Side-chain swaps in a minibinder against a bacterial DUF1801 protein

A tryptophan, set in a strand among tyrosines and a methionine, marked the site on the target, a bacterial DUF1801 domain-containing protein. Lysines and arginines lay around this patch. The structures described here were computed, and every outcome rests on a prediction of the interface rather than on a measured affinity.

Target sequence: MSELKTKPTLMEPKTFIDGLSDEKKRNDADALLTIMSDITQQKPTMWGDSLIGFGQYKYQYASGRKGEWFRVGFSPRKQNITLYIMNGFSQYQHLLERLGKHKTGKSCLYINKLSDIDVDVLKQMIALSFQARFDSEI

Starting binder, a helical minibinder of 88 residues: SYYENKSALEELLEGLKSGEIEPDDAYSIMQFLHKIQDEVDDELEEDSSDEVERRAEELKEIIDDIRGELFKKMGFGDFDKKSKKKNQ

Computed backbone of the complex, before any changes:
């Protein structure tokens, strides 16, 4: 009973992005795909039906059960673009102050559009987050 | 509905915090959270009254807490970290 319940979809992230109805969202998603691909040097993959992830992180629950996740990623949503910064924001406050218009949750950076933000600052955050290492890595 | 979504989110958060819930994979939880977040955003687009906004913020806070607990269980760290609790 160790099989993953959900497997990566067969859809290529570019195909998913091309299917978005909003042209501005498509353009921003394409730009993020390029930005994250360049910084991580990883092939993007779909995680579920709308998450685009880069890199691979293998983890283990306290019970011993194992799983996989991405190291950085994003999801175009109807009202925003959500970026997944898996190690949170406590160490990135100086970057957040220079980033431009955004909101944060504990693991998510929400932006309305790329033109609201300083892309060079965003690239620094992505690079630092991608390099992060975690105690439960296996 | 709001009440059904709130109840489901609160049960999930409690289950994650207690350790009784250990999801088969993180994708399923994330898809569930996205579904509720999209429903909340759709409602706000059609009705921006103060009560709908208050309910939306409440649900989004629970969603954020769930993501934090899930990612913590996956080993990404504690988002309530000691740098903010140096008084301890």

Each mutant was made from, and compared with, the best design so far, called the parent sequence. Swaps always refer to the binder and were carried forward only where stated.

1. Asp38Trp + Phe79Trp was predicted to bind far more weakly than the parent sequence. Asp38, in helix 2, had formed a salt bridge with target Arg77, and Phe79, in a loop, had rested against target Lys106. The mutant could not be placed reliably on the target, so lost charge and added bulk remained only possible causes.

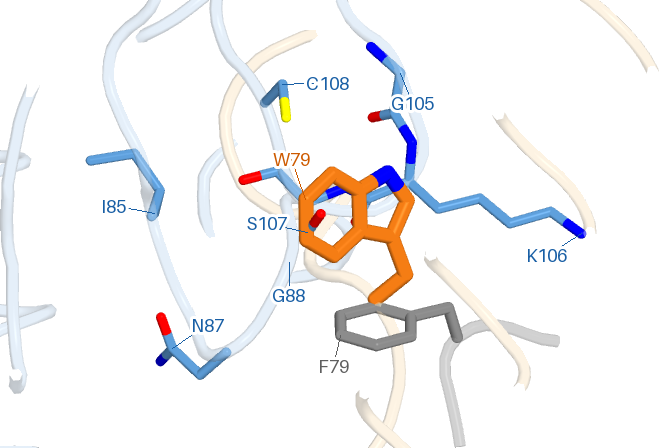
Phe79Trp, laid onto the earlier design's pose near target Asn87, Lys106 and Ser107, with the old side chain gray, the new one orange and target residues blue. Dashes in these pictures mark polar contacts in a single prediction; the text follows the consensus of the predictions, so the two can differ.

2. Phe71Arg + Phe76Tyr gave a binder expected to be much looser than the parent sequence. Phe71, in helix 3, had lain against target Trp69, Tyr84, Met86 and Ser107, and loop residue Phe76 against target Tyr57, Trp69, Met86 and Phe134. No dependable binding orientation emerged. Both swaps brought polar groups to a largely hydrophobic surface, which probably disfavored them.

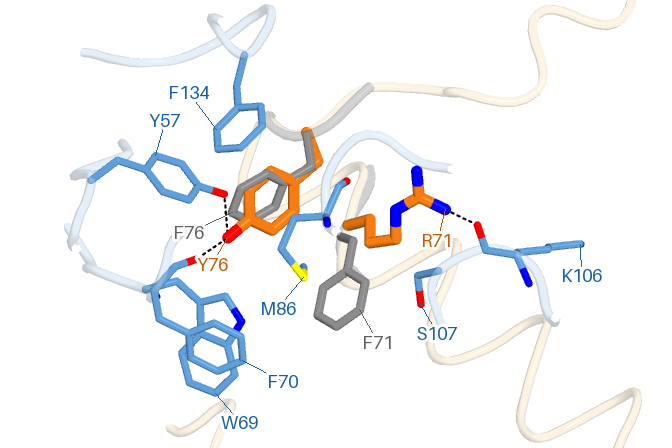
Phe71Arg + Phe76Tyr beside target Tyr57, Trp69, Met86 and Phe134.

3. For Asp64Tyr + Asp65Tyr, predicted affinity fell sharply. In helix 3, Asp64 had hydrogen-bonded to the backbone of target Lys106, while Asp65 had paired with its charge. Tyr64 instead leaned on target Tyr110, Tyr65 found no lasting partner, and the binder shifted. The lysine seemed better served by small acids than by neutral rings.

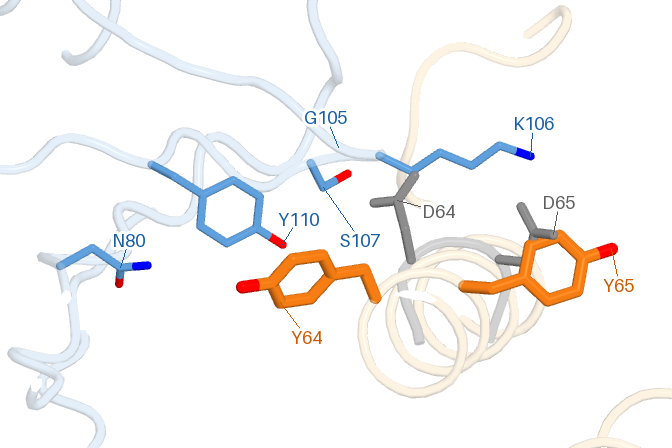
Asp64Tyr + Asp65Tyr near target Gly105, Lys106 and Tyr110.

4. With Glu22Ser + Asp25Asn in place, the binder roughly matched the parent sequence in predicted affinity. Glu22 had engaged target Tyr61, Ser63 and Arg65, the last through a salt bridge, whereas Ser22 only grazed Tyr61. Asn25 gave up the aspartate's contacts with target Lys5 and Thr6. These loop interactions appeared dispensable, although a new hydrogen bond from binder Asp24 to target Tyr61 may have compensated.

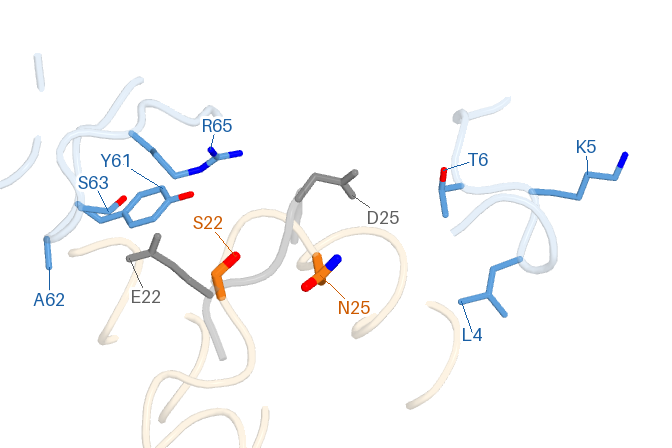
Glu22Ser + Asp25Asn near target Lys5, Thr6, Tyr61, Ser63 and Arg65.

5. Phe76Tyr alone was weaker than the parent sequence in the prediction. The tyrosine kept the phenylalanine's neighbors and added a hydrogen bond to the backbone of target Phe70. That bond may not have repaid the cost of stripping water from a hydroxyl in a hydrophobic pocket.

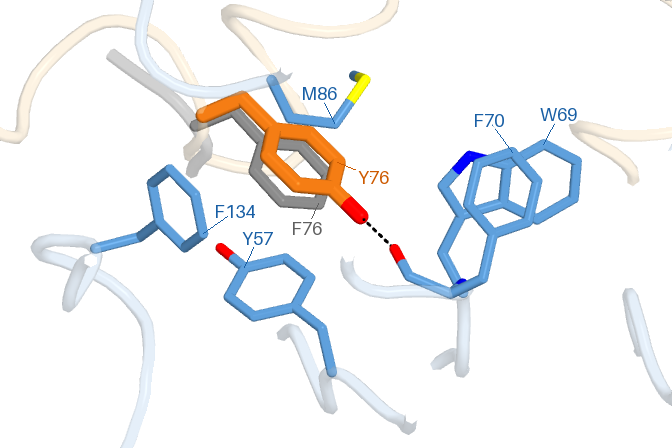
Phe76Tyr among target Tyr57, Trp69, Phe70, Met86 and Phe134.

6. Asp38Glu was predicted to loosen binding. Glutamate preserved the salt bridge with target Arg77 and also lay against that side chain, while binder Tyr27 lost touch with target Thr6. The contacts offered no clear explanation, but charge alone evidently did not suffice.

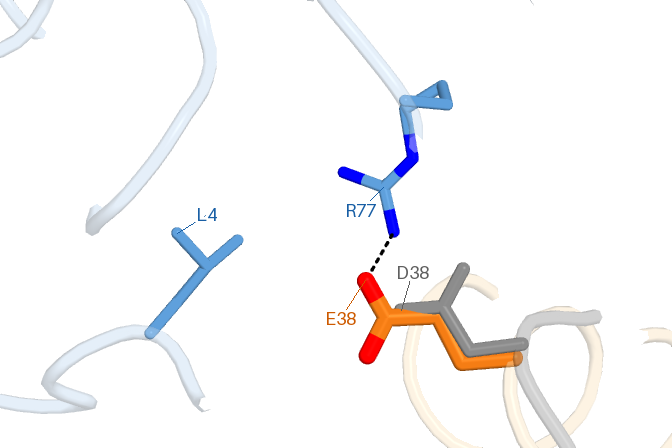
Asp38Glu beside target Arg77 and Leu4.

7. For Asp64Pro + Phe71Leu, computed affinity dropped far below that of the parent sequence. Pro64 lost the hydrogen bond to target Lys106, and binder Asp65 lost its salt bridge there. Leu71 only brushed target Met86 and Ser107, no longer reaching Trp69 or Tyr84. Proline may have strained helix 3 and leucine underfilled the site, but their effects could not be separated.

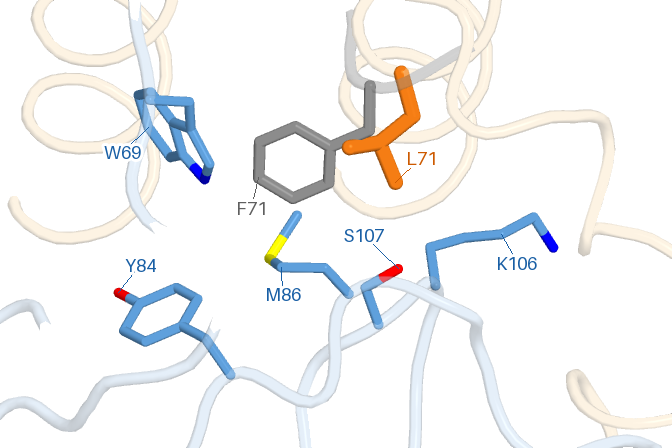
Phe71Leu near target Trp69, Tyr84, Met86 and Ser107.

8. With Arg67Val in place, the binder was expected to perform about as well as the parent sequence. The helix 3 arginine had lain against target Cys108 and hydrogen-bonded to target Tyr110; valine made only glancing contact with target Ser107 and Cys108. The arginine's interactions therefore seemed to add little on balance.

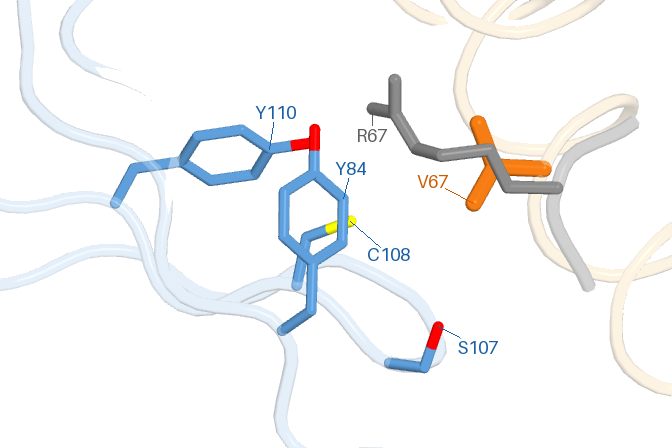
Arg67Val near target Ser107, Cys108 and Tyr110.

9. Phe71His, set against the parent sequence, was predicted to be far weaker. Histidine still touched target Met86 and hydrogen-bonded to target Ser107, but it lost Trp69 and Tyr84. A smaller, polar ring was apparently a poor substitute for phenylalanine on this hydrophobic surface.

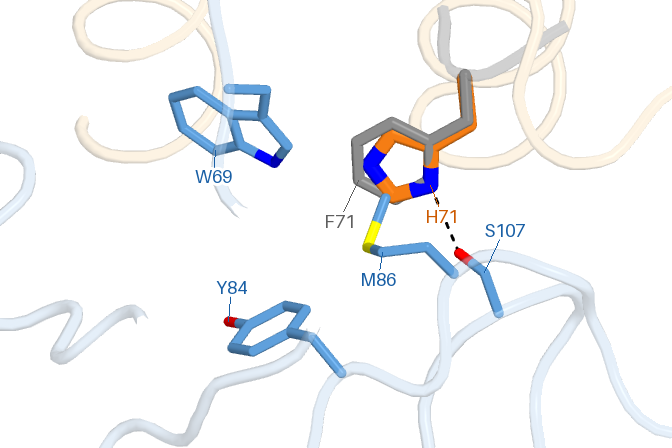
Phe71His beside target Trp69, Tyr84, Met86 and Ser107.

10. Glu22Leu + Ser28Thr was modelled as on par with the parent sequence. Leu22 gave up the glutamate's bonds and scarcely reached target Ser63, while position 28, in helix 2, had no persistent partner before or after. As in mutant 4, the salt bridge to target Arg65 seemed optional.

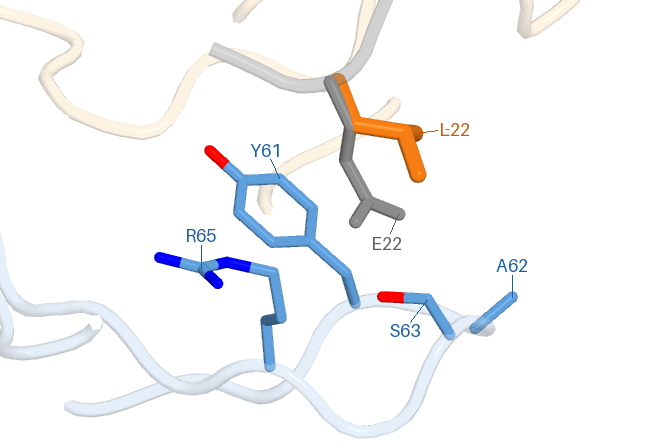
Glu22Leu near target Tyr61, Ser63 and Arg65.

11. For Gly77Ile, predicted affinity rose. The loop glycine had made no lasting contact, whereas isoleucine settled against target Asn87. Its branched side chain probably covered additional surface and may have stiffened the loop, outweighing the contacts lost between binder Tyr27 and target Thr6 and between binder Met30 and target Tyr84. This mutant became the parent sequence.

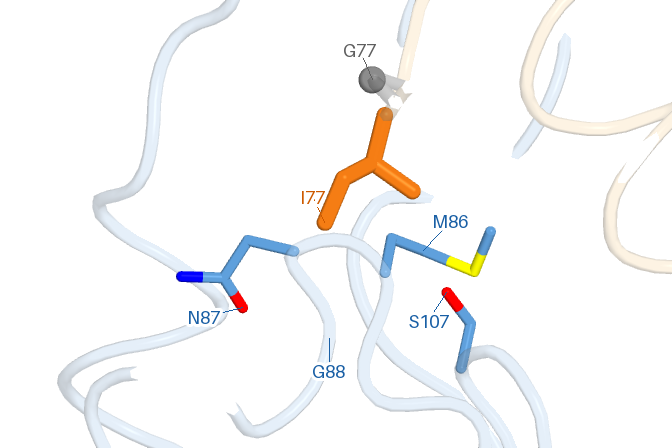
Gly77Ile beside target Met86, Asn87 and Gly88.

12. With Leu70Asn in place, the binder was predicted to underperform the new parent sequence. The helix 3 leucine had only skimmed target Tyr61, and asparagine hydrogen-bonded to it. Nearby, however, binder Glu22 and Pro23 lost backbone hydrogen bonds to target Arg65 and Tyr61. That rearrangement, or asparagine's poorer helix propensity, may have outweighed the gain.

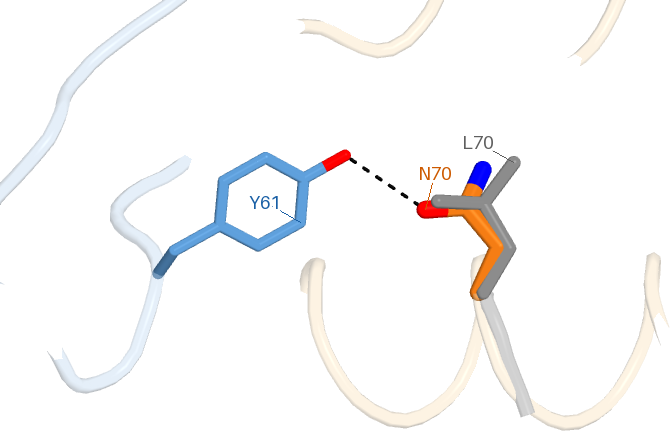
Leu70Asn beside target Tyr61.

13. Gln31Glu + Phe79Tyr was computed to bind more strongly than the parent sequence. In helix 2, Glu31 kept the glutamine's hydrogen bond to the backbone of target Asp49, added bonds to target Ser50 and touched target Leu51, despite sitting near the like charge of Asp49. Tyr79 stayed against target Lys106 and formed hydrogen bonds with the backbone and side chain of target Ser107. Both swaps suited these polar loops, and neither could be credited alone. Both entered the parent sequence.

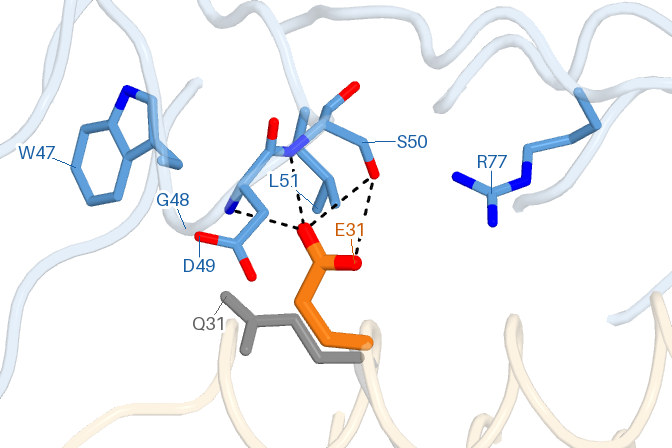
Gln31Glu near target Gly48, Asp49, Ser50 and Leu51.

14. Tyr27Leu + Ser28Glu gave a binder predicted to be looser than the updated parent sequence. Tyr27, in helix 2, had spanned target Lys7, Trp47, Gly48 and Trp69; leucine no longer reached Lys7. Glu28, like the serine before it, did not engage the target, so suspicion fell on the missing ring.

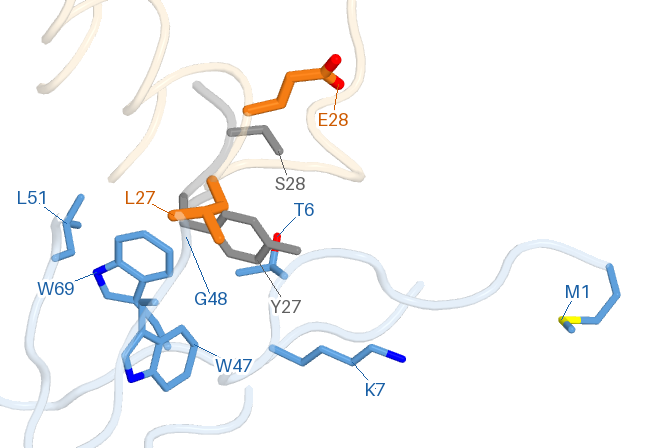
Tyr27Leu + Ser28Glu near target Lys7, Trp47, Gly48 and Trp69.

15. For Ser28Glu alone, expected affinity stayed about level. Neither side chain held a contact with the target, although neighboring contacts shuffled. Lying away from the interface probably allowed this position to accept a charge.

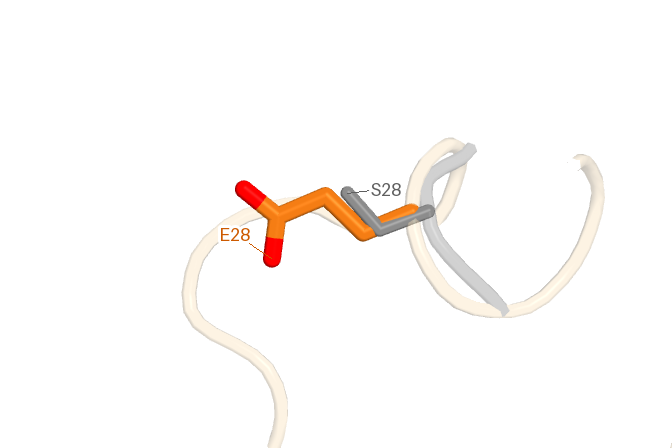
Ser28Glu, with no target residue close enough to be drawn.

16. With Tyr27Leu alone, the binder fell short of the parent sequence in predicted affinity. Leucine again kept target Trp47, Gly48 and Trp69 but lost Lys7. This swap was thus enough to account for mutant 14, presumably because a broad ring covered the tryptophans and the lysine better than a shorter aliphatic group.

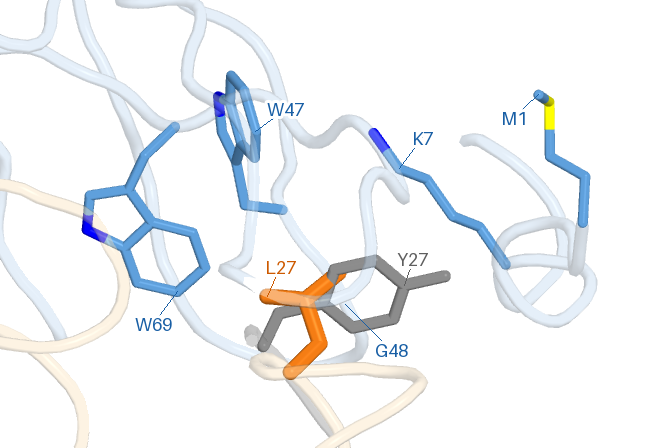
Tyr27Leu beside target Lys7, Trp47, Gly48 and Trp69.

17. Phe71Tyr + Ile77Ser was predicted to be weaker than the parent sequence. Tyr71 kept target Met86 and Ser107 but exchanged Tyr84 for Lys106, which lost its salt bridge to binder Asp65. Ser77 gave up the isoleucine's contact with target Asn87. Either the added hydroxyl on the ring or the smaller loop residue could have been responsible.

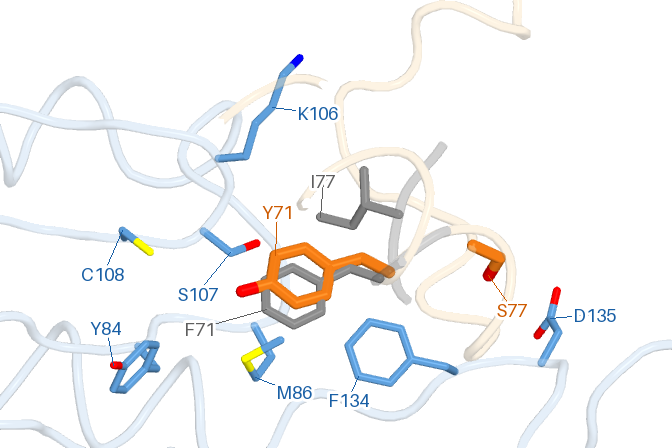
Phe71Tyr + Ile77Ser near target Tyr84, Met86, Lys106 and Ser107.

18. Ala26Trp left the binder likely looser than the parent sequence, by prediction. The helix 2 alanine had touched only target Trp69; tryptophan also reached target Thr6, Tyr59 and Tyr61, hydrogen-bonding to Tyr59. Further along the helix, binder Met30 and Glu31 lost target Leu51, and binder His34 lost target Thr82. The bulky ring may have levered the helix away.

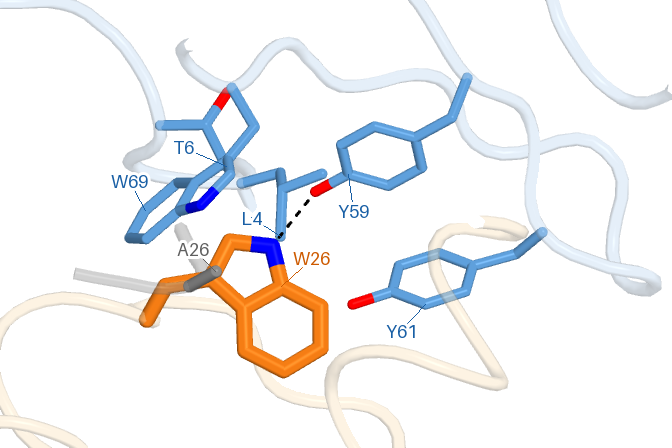
Ala26Trp among target Thr6, Tyr59, Tyr61 and Trp69.

The best design overall was mutant 13, carrying Gln31Glu + Gly77Ile + Phe79Tyr. It was predicted to bind far better than the starting design, through a confidently modelled interface.

Final binder sequence: SYYENKSALEELLEGLKSGEIEPDDAYSIMEFLHKIQDEVDDELEEDSSDEVERRAEELKEIIDDIRGELFKKMGFIDYDKKSKKKNQ

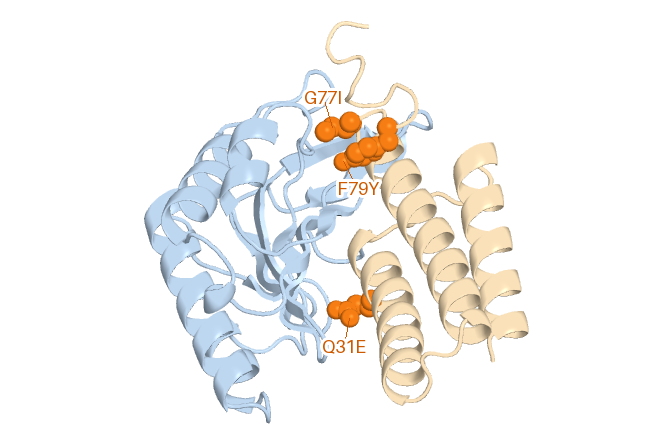
The whole final complex, with the target pale blue, the binder pale orange and the side chains that differ from the start shown as orange spheres.

On this target, the predictions favored aromatic side chains over the surface formed by Trp47, Trp69, Tyr84 and Met86: tyrosine at binder position 27 and phenylalanine at 71 and 76. They also favored isoleucine at binder position 77, against target Asn87, and the combination of Glu31 and Tyr79, hydrogen-bonding to target Ser50 and Ser107. Short acids were preferred opposite the basic residues, with binder Asp38 facing target Arg77 and, on the evidence of paired swaps, Asp64 and Asp65 facing target Lys106. Binder positions 22, 25, 28 and 67 tolerated the swaps tried.

The predictions argued against a smaller or polar side chain at binder position 71, a hydroxyl at 76, leucine at 27, asparagine at 70, a longer acid at 38 and great bulk at 26. Added hydrogen bonds accompanied a predicted gain at the target's polar loops, but not where they came at the expense of hydrophobic packing.